Student: The target is a bacterial CopZ zinc binding domain-containing protein: MTTPCECSPTESATCGLNTPRRQTVSCPVCGASGKRVGLQTVKALVSISLRQVQGSSFWFCRSQHCPVVYFAADNGQTLTVDQIRERVYQKEPERPDVLVCYCFQYRVGDIQQASPEARAAVIADIKAGIAADQCACDVRNPQGSCCLGNVQQVAKQVKLT

The starting minibinder is: GYEEKADRFLEEQGYSEEEKREARFWMYYGIRRWRKLERKNPGKSRKELWRQLKRFFGRPFLEIFPEAKEFLARILQ

Predicted complex (target, then binder):
Amino acid sequence: MTTPCECSPTESATCGLNTPRRQTVSCPVCGASGKRVGLQTVKALVSISLRQVQGSSFWFCRSQHCPVVYFAADNGQTLTVDQIRERVYQKEPERPDVLVCYCFQYRVGDIQQASPEARAAVIADIKAGIAADQCACDVRNPQGSCCLGNVQQVAKQVKLT
Amino acid sequence: GYEEKADRFLEEQGYSEEEKREARFWMYYGIRRWRKLERKNPGKSRKELWRQLKRFFGRPFLEIFPEAKEFLARILQ
């Protein structure tokens, strides 16, 4: 089931049958498009028995007001906020005590409430850790990817008035 | 290669088939991280690469399955 469709590259425009379209996978609860996430992320982040993780192809639901964190494209399994060992930034992005950088343990408040100099220092520290290959976002961040964009989003939202 | 060594290590442990499947998943994950470190750091010694990888042992992901840590400690140094 790993090779859904074949296209002959030698041929012609009949390769129009060819290009399997990238499928969007929608959250079964809220309908929003999910983001692909590795099985290592799901297994590292669930708080339930790993035997209960039965899907093999998972997607991350980013919707703030949806309780689903992961949903499996292959068997319909959903994993909700109460089955994840971390509070998920995307579900509570305004809460100062929630982590926005899981690898280096920075909370939303560590950025919102920092002086401009301290905020720049936090971002520099995260960048330095990434450059030193000290980040393991694929097993520490519920989204399965780098936190830097989320950190920068929080920094942008700090009121300048 | 490393995967064959991992499979032999698992057969020696007396785990159930379910335990072996989960341990293999994390051992193969550790092998992928090691290969990434080798690729990104040509010319670095195995001791230095191991030191870099050991930083992850104090992180939750490798602490979840100590089999990956034990295996890597035995065969990558």

Tutor: Every structure and every effect on binding here is computed rather than measured.

Student: With Phe25 to Val and Arg59 to Trp, would the binder lose grip?

Tutor: Yes, its predicted grip loosens. Phe25 lies against the target's Leu39, Gln40 and Lys43, while Arg59 only grazes target Arg140. Valine may be too short to cover that patch, but this design cannot be placed reliably.

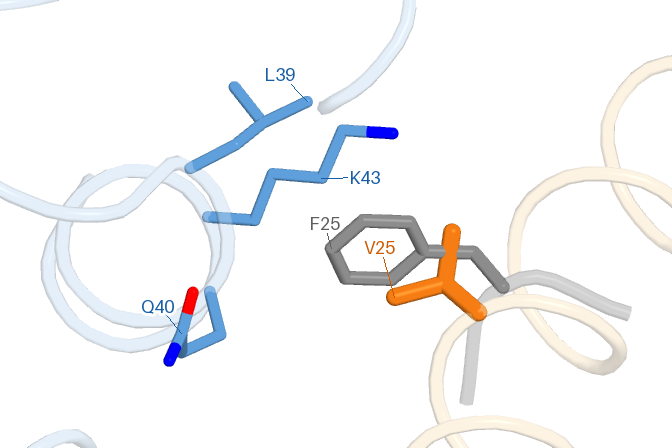
Phe25 to Val, overlaid on the earlier pose, with the old side chain gray, the new orange, and target Leu39, Gln40 and Lys43 blue. Each close-up shows one of several predicted models, with close polar atoms joined by dashes; the text goes by what most predictions agree on, which may be fewer bonds.

Student: Do Tyr29 to Leu and Arg55 to Thr leave binding unchanged?

Tutor: No, predicted binding goes down. Tyr29 rests on the target's Gln40, Asp138 and Val139 and hydrogen-bonds to that aspartate, which leucine's side chain cannot do. Arg55 merely brushes target Gln134, so losing tyrosine seems the likelier cause, though the new pose is uncertain.

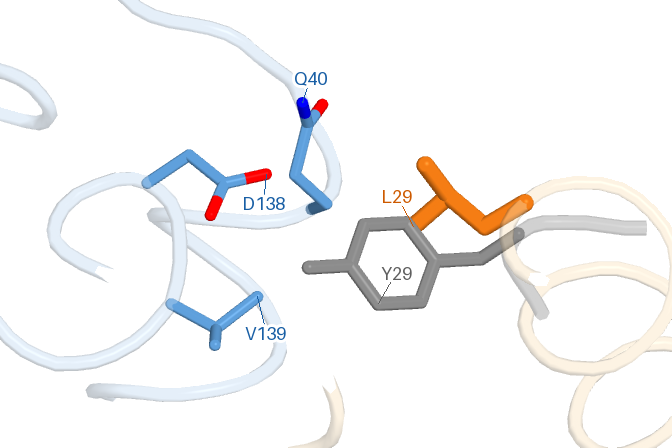
Tyr29 to Leu, overlaid on the earlier pose, beside target Gln40, Asp138 and Val139.

Student: How do Glu18 to Ser and Glu22 to Tyr compare with the incumbent, our best design so far?

Tutor: They probably underperform it. The glutamates form salt bridges with the target's Arg51 and Lys43, respectively. No dependable pose emerges, but neutral replacements cannot preserve that charge pairing.

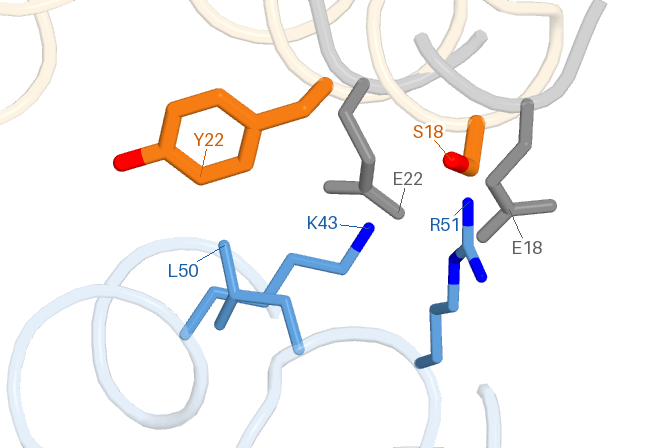
Glu18 to Ser and Glu22 to Tyr, overlaid on the earlier pose, near target Lys43, Leu50 and Arg51.

Student: True or false: Lys36 to Arg with Gly58 to Ser strengthens binding.

Tutor: True, predicted binding improves greatly, and this becomes the incumbent. Position 36 has no stable target contact before or after. Ser58, in a loop, meets target Ala44 where glycine had no lasting partner, and binder Arg59 now leans on target Arg85. Serine may steady the loop, but neither replacement can be credited alone.

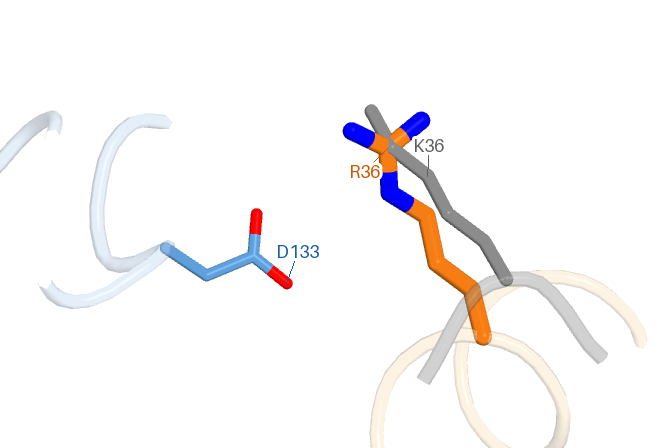
Lys36 to Arg, with target Asp133.

Student: Does Phe57 to Tyr with Arg59 to Trp enhance binding?

Tutor: No, it sharply reduces modelled binding. Phe57's backbone hydrogen bond to target Arg140 disappears, as does Arg59's packing against target Arg85. Neither new residue engages the target, perhaps because the extra bulk displaces the loop.

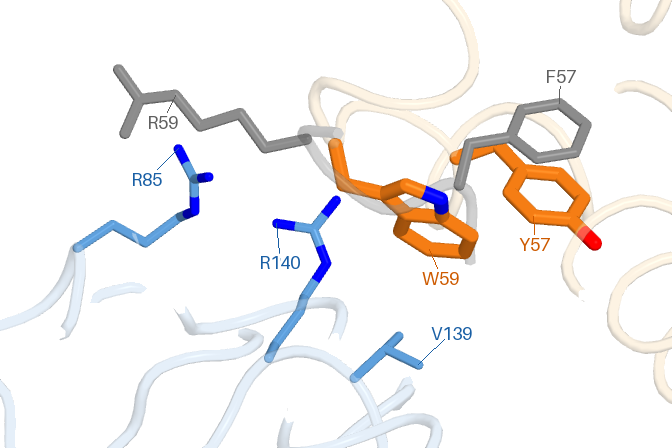
Phe57 to Tyr and Arg59 to Trp, near target Arg85, Val139 and Arg140.

Student: Would Leu37 to Tyr, Phe57 to Val and Arg59 to Glu loosen the grip?

Tutor: Yes, the expected grip is far looser. Tyr37 gains contact with target Asp133, and binder Arg33 hydrogen-bonds to target Cys135's backbone. However, positions 57 and 59 again disengage, while binder Phe56 and Pro60 leave the target's Ala136 and Ala44. Those losses apparently outweigh the gains.

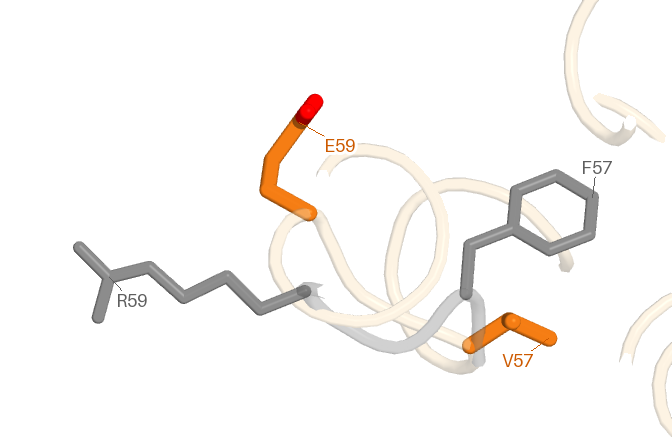
Phe57 to Val and Arg59 to Glu, with the old binder overlaid on the new pose and no target residue close enough to draw.

Student: Do Gly14 to Pro, Gln52 to Leu and Lys54 to Glu leave binding unchanged?

Tutor: No, predicted binding goes up, and all three join the incumbent. Position 14 stays off the target, though proline may stiffen its loop. Leu52 skims the target's Ala132 and Asp133, as glutamine did, plus Gln134. Position 54 loses a faint touch on target Arg140, and binder Asn41 gains a hydrogen bond to target Asp133. These contacts don't reveal which replacement helps.

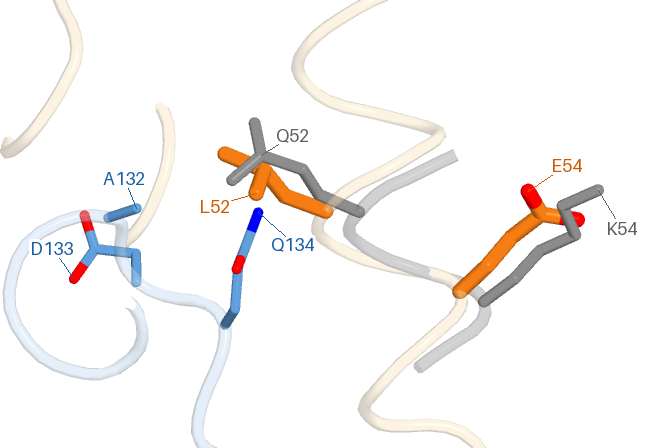
Gln52 to Leu and Lys54 to Glu, with target Ala132, Asp133 and Gln134.

Student: How do Glu18 to Val and Tyr29 to Arg fare against the incumbent?

Tutor: They probably fall far short. Val18 gives up the salt bridge to target Arg51. Arg29 pairs with target Asp138 but loses tyrosine's packing. The pose shifts: binder Arg36 and Leu37 gain contacts with the target's Asp133 and Gln134, while binder Phe25 and Trp26 lose some of theirs. New charge pairs seem insufficient compensation.

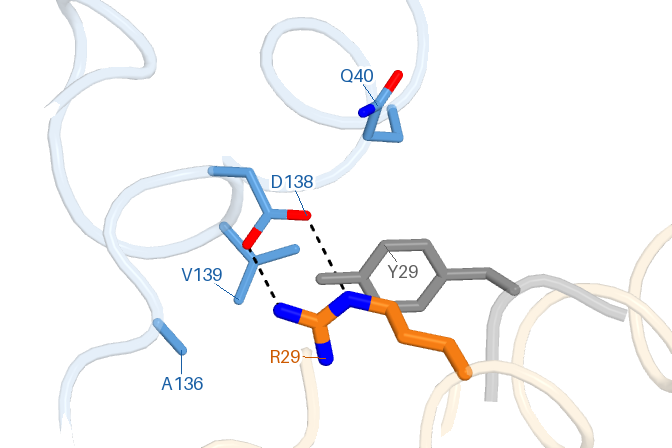
Tyr29 to Arg, with target Gln40, Ala136, Asp138 and Val139.

Student: True or false: Arg59 to Tyr with Glu63 to Arg strengthens binding.

Tutor: False; computed binding gets much weaker. Tyr59 still rests on target Arg85 and removes a like-charge pairing, and binder Pro60 reaches target Leu50. But the fourth helix loses its salt bridges, from Arg59 to target Glu86 and from Glu63 to target Arg85, suggesting that those matter more.

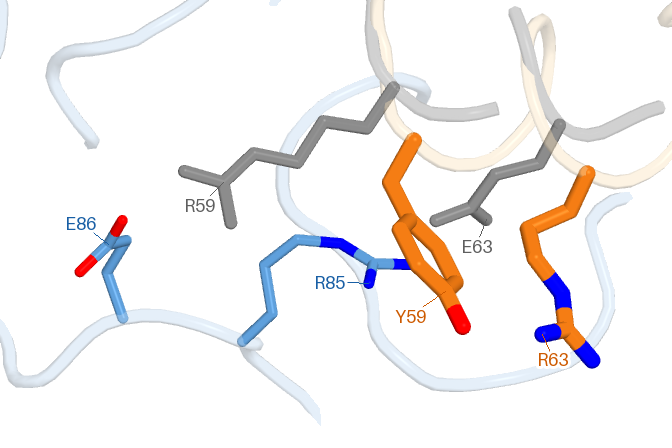
Arg59 to Tyr and Glu63 to Arg, with target Arg85 and Glu86.

Student: Do Phe25 to Leu, Leu52 to His and Pro60 to Ile enhance binding?

Tutor: No, predicted binding drops steeply. The design gives up Phe25's aromatic ring, the lightly touching Leu52, and the rigid Pro60 that sits against target Ala44. Without a trustworthy pose, the cause stays open.

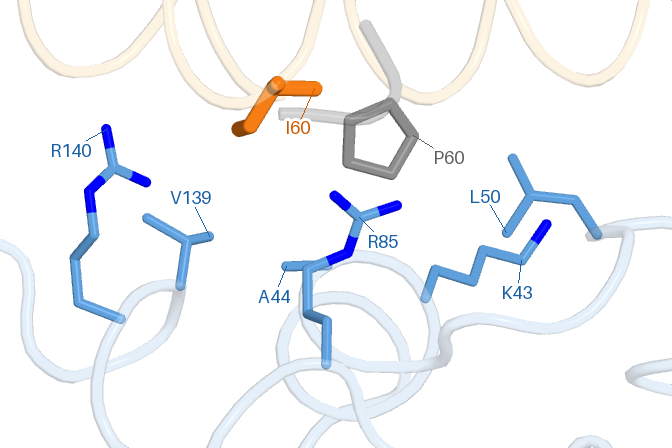
Pro60 to Ile, overlaid on the earlier pose, among target Lys43, Ala44, Leu50, Arg85, Val139 and Arg140.

Student: Would a design with Lys40 to Ile, Arg55 to Ile and Arg59 to Gly lose grip?

Tutor: Yes, its modelled grip loosens greatly. The isoleucines touch the target's Asp133 and Gln134, but cannot make Lys40's salt bridge to the former or Arg55's side-chain hydrogen bond to the latter's backbone. Gly59 abandons the target's Arg85 and Glu86, and binder Asn41 releases Asp133. Greasy contact seems a poor substitute on this polar surface.

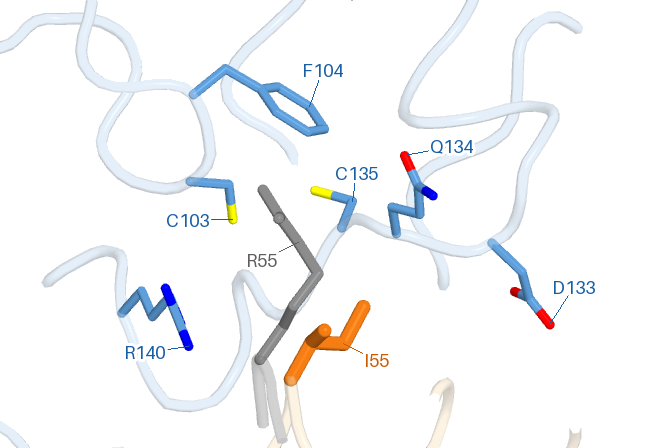
Arg55 to Ile, with target Cys103, Phe104, Asp133, Gln134, Cys135 and Arg140.

Student: Is binding unchanged by Glu18 to Arg, Arg33 to Pro and Arg59 to Gln?

Tutor: No, predicted binding goes far down. The original residues form salt bridges with the target's Arg51, Asp138 and Glu86, respectively. The new arrangement is unresolved, but Arg18 could repel target Arg51, and proline could kink the binder's second helix.

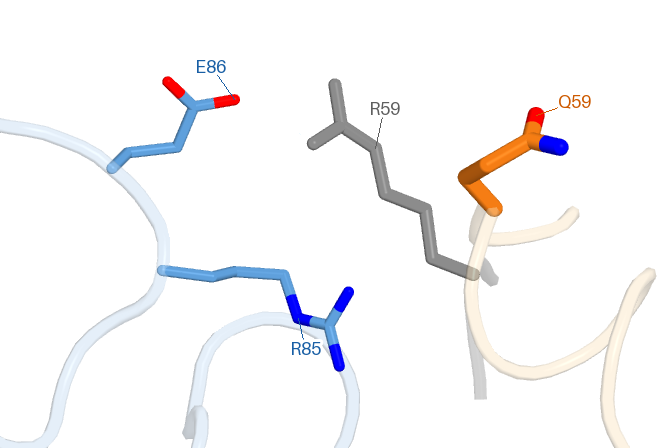
Arg59 to Gln, overlaid on the earlier pose, near target Arg85 and Glu86.

Student: Evaluate Phe25 to Tyr, Trp26 to Tyr and Phe57 to Glu against the incumbent.

Tutor: They probably underperform it by a wide margin. Trp26 spans the target's Gln40, Lys43, Ala44 and Val139, beside Phe25's patch, and Phe57's backbone bonds to target Arg140. Being aromatic may not suffice at 25 and 26, but the pose is unreliable and Glu57 could also be responsible.

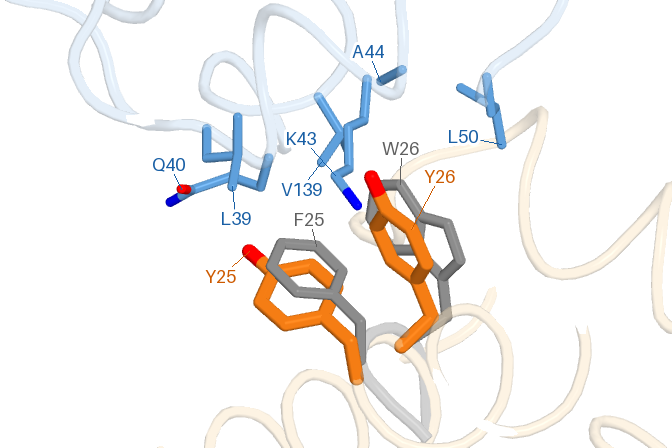
Phe25 to Tyr and Trp26 to Tyr, overlaid on the earlier pose, with target Leu39, Gln40, Lys43, Ala44, Leu50 and Val139.

Student: True or false: Ser58 to Ala with Pro60 to Gln strengthens binding.

Tutor: False; expected binding gets weaker. Both positions still touch target Ala44, and Gln60 adds a hydrogen bond to target Lys43's backbone, so the contacts don't explain the decline. Serine or proline may help hold the local shape.

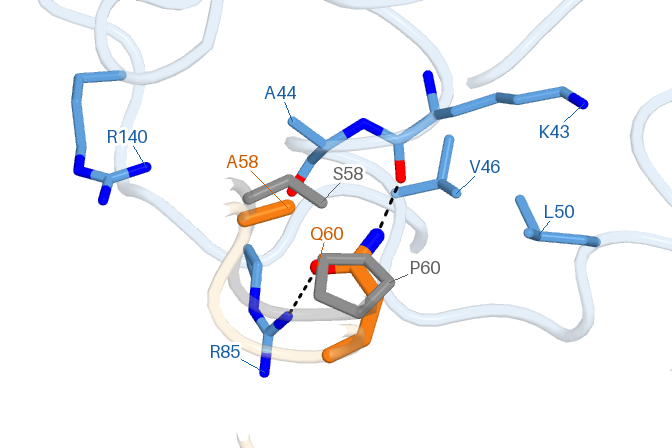
Ser58 to Ala and Pro60 to Gln, with target Lys43, Ala44, Val46, Leu50, Arg85 and Arg140.

Student: Do Glu18 to Gln, Leu37 to His and Leu52 to Gln enhance binding?

Tutor: No, they greatly reduce predicted binding. Gln18 still lies against target Arg51 but lacks the salt bridge. His37 adds a hydrogen bond to target Asp133, while binder Lys40 loses its salt bridge there. Gln52 has no lasting contact, and binder Phe56 leaves target Cys135. The lost charge pairs plausibly contribute.

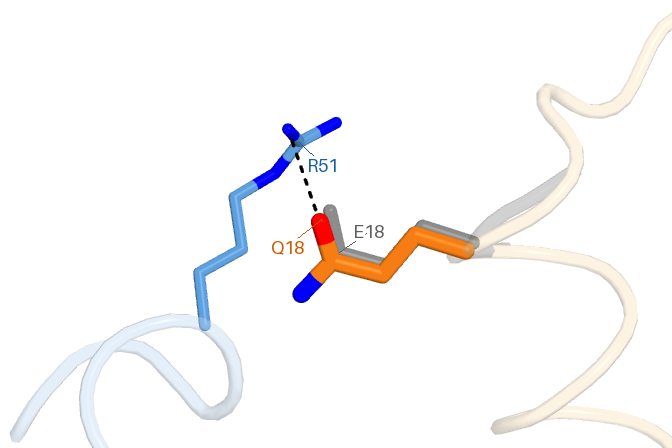
Glu18 to Gln, with target Arg51.

Student: Would Leu52 to His and Arg55 to Ser loosen the grip?

Tutor: Yes, the computed grip is much looser. His52 only grazes target Gln134. Ser55 hydrogen-bonds to target Arg140 but loses arginine's hold on Gln134, perhaps for lack of reach. Binder Arg33, Arg36 and Asn41 find new polar partners, but Lys40 and Asn41 lose their bonds to target Asp133, and binder Glu18 loses its packing against target Arg51.

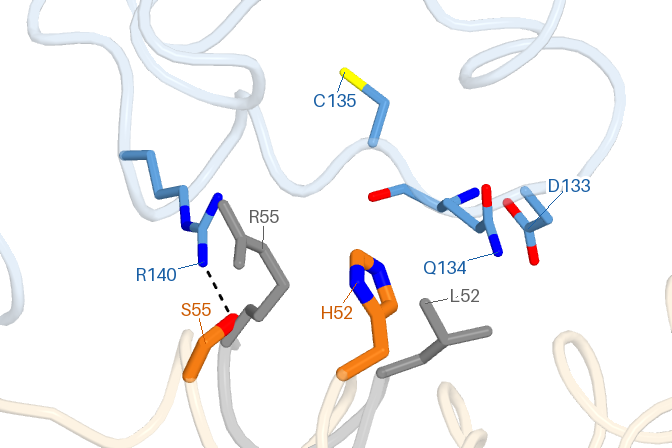
Leu52 to His and Arg55 to Ser, with the old binder overlaid on the new pose, near target Asp133, Gln134, Cys135 and Arg140.

Student: Which design is best overall?

Tutor: The one carrying Gly14 to Pro, Lys36 to Arg, Gln52 to Leu, Lys54 to Glu and Gly58 to Ser. Its interface is confidently modelled, and it is predicted to bind far better than the start: GYEEKADRFLEEQPYSEEEKREARFWMYYGIRRWRRLERKNPGKSRKELWRLLERFFSRPFLEIFPEAKEFLARILQ

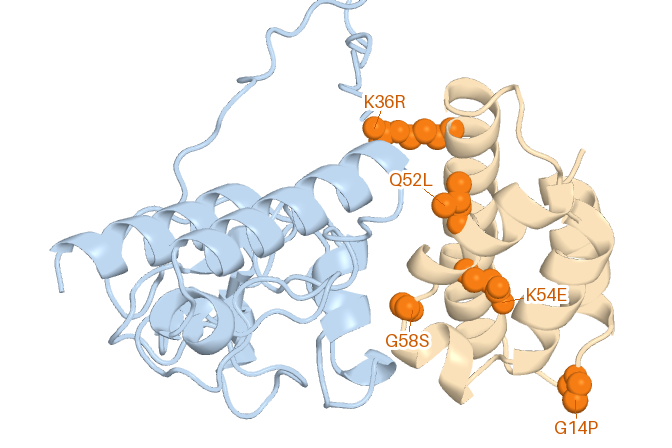
The final complex, with the target pale blue, the binder pale orange, and side chains that differ from the start as orange spheres.

Student: What does this target want from a binder?

Tutor: Since replacements came in groups, individual roles are inferences. The predictions favor an aromatic face on the second helix, Phe25, Trp26 and Tyr29, covering the target around Gln40, Lys43 and Val139. They favor complementary charges around it: binder Glu18, Glu22 and Glu63 opposite target Arg51, Lys43 and Arg85, and binder Arg33, Lys40 and Arg59 opposite target Asp138, Asp133 and Glu86.

They also favor the binder's long, polar Arg55, its Phe57 with the backbone bonded to target Arg140, and compact Ser58 and Pro60 against target Ala44. They disfavor shrinking the aromatic face, neutralizing or reversing the paired charges, and putting bulky rings at position 59.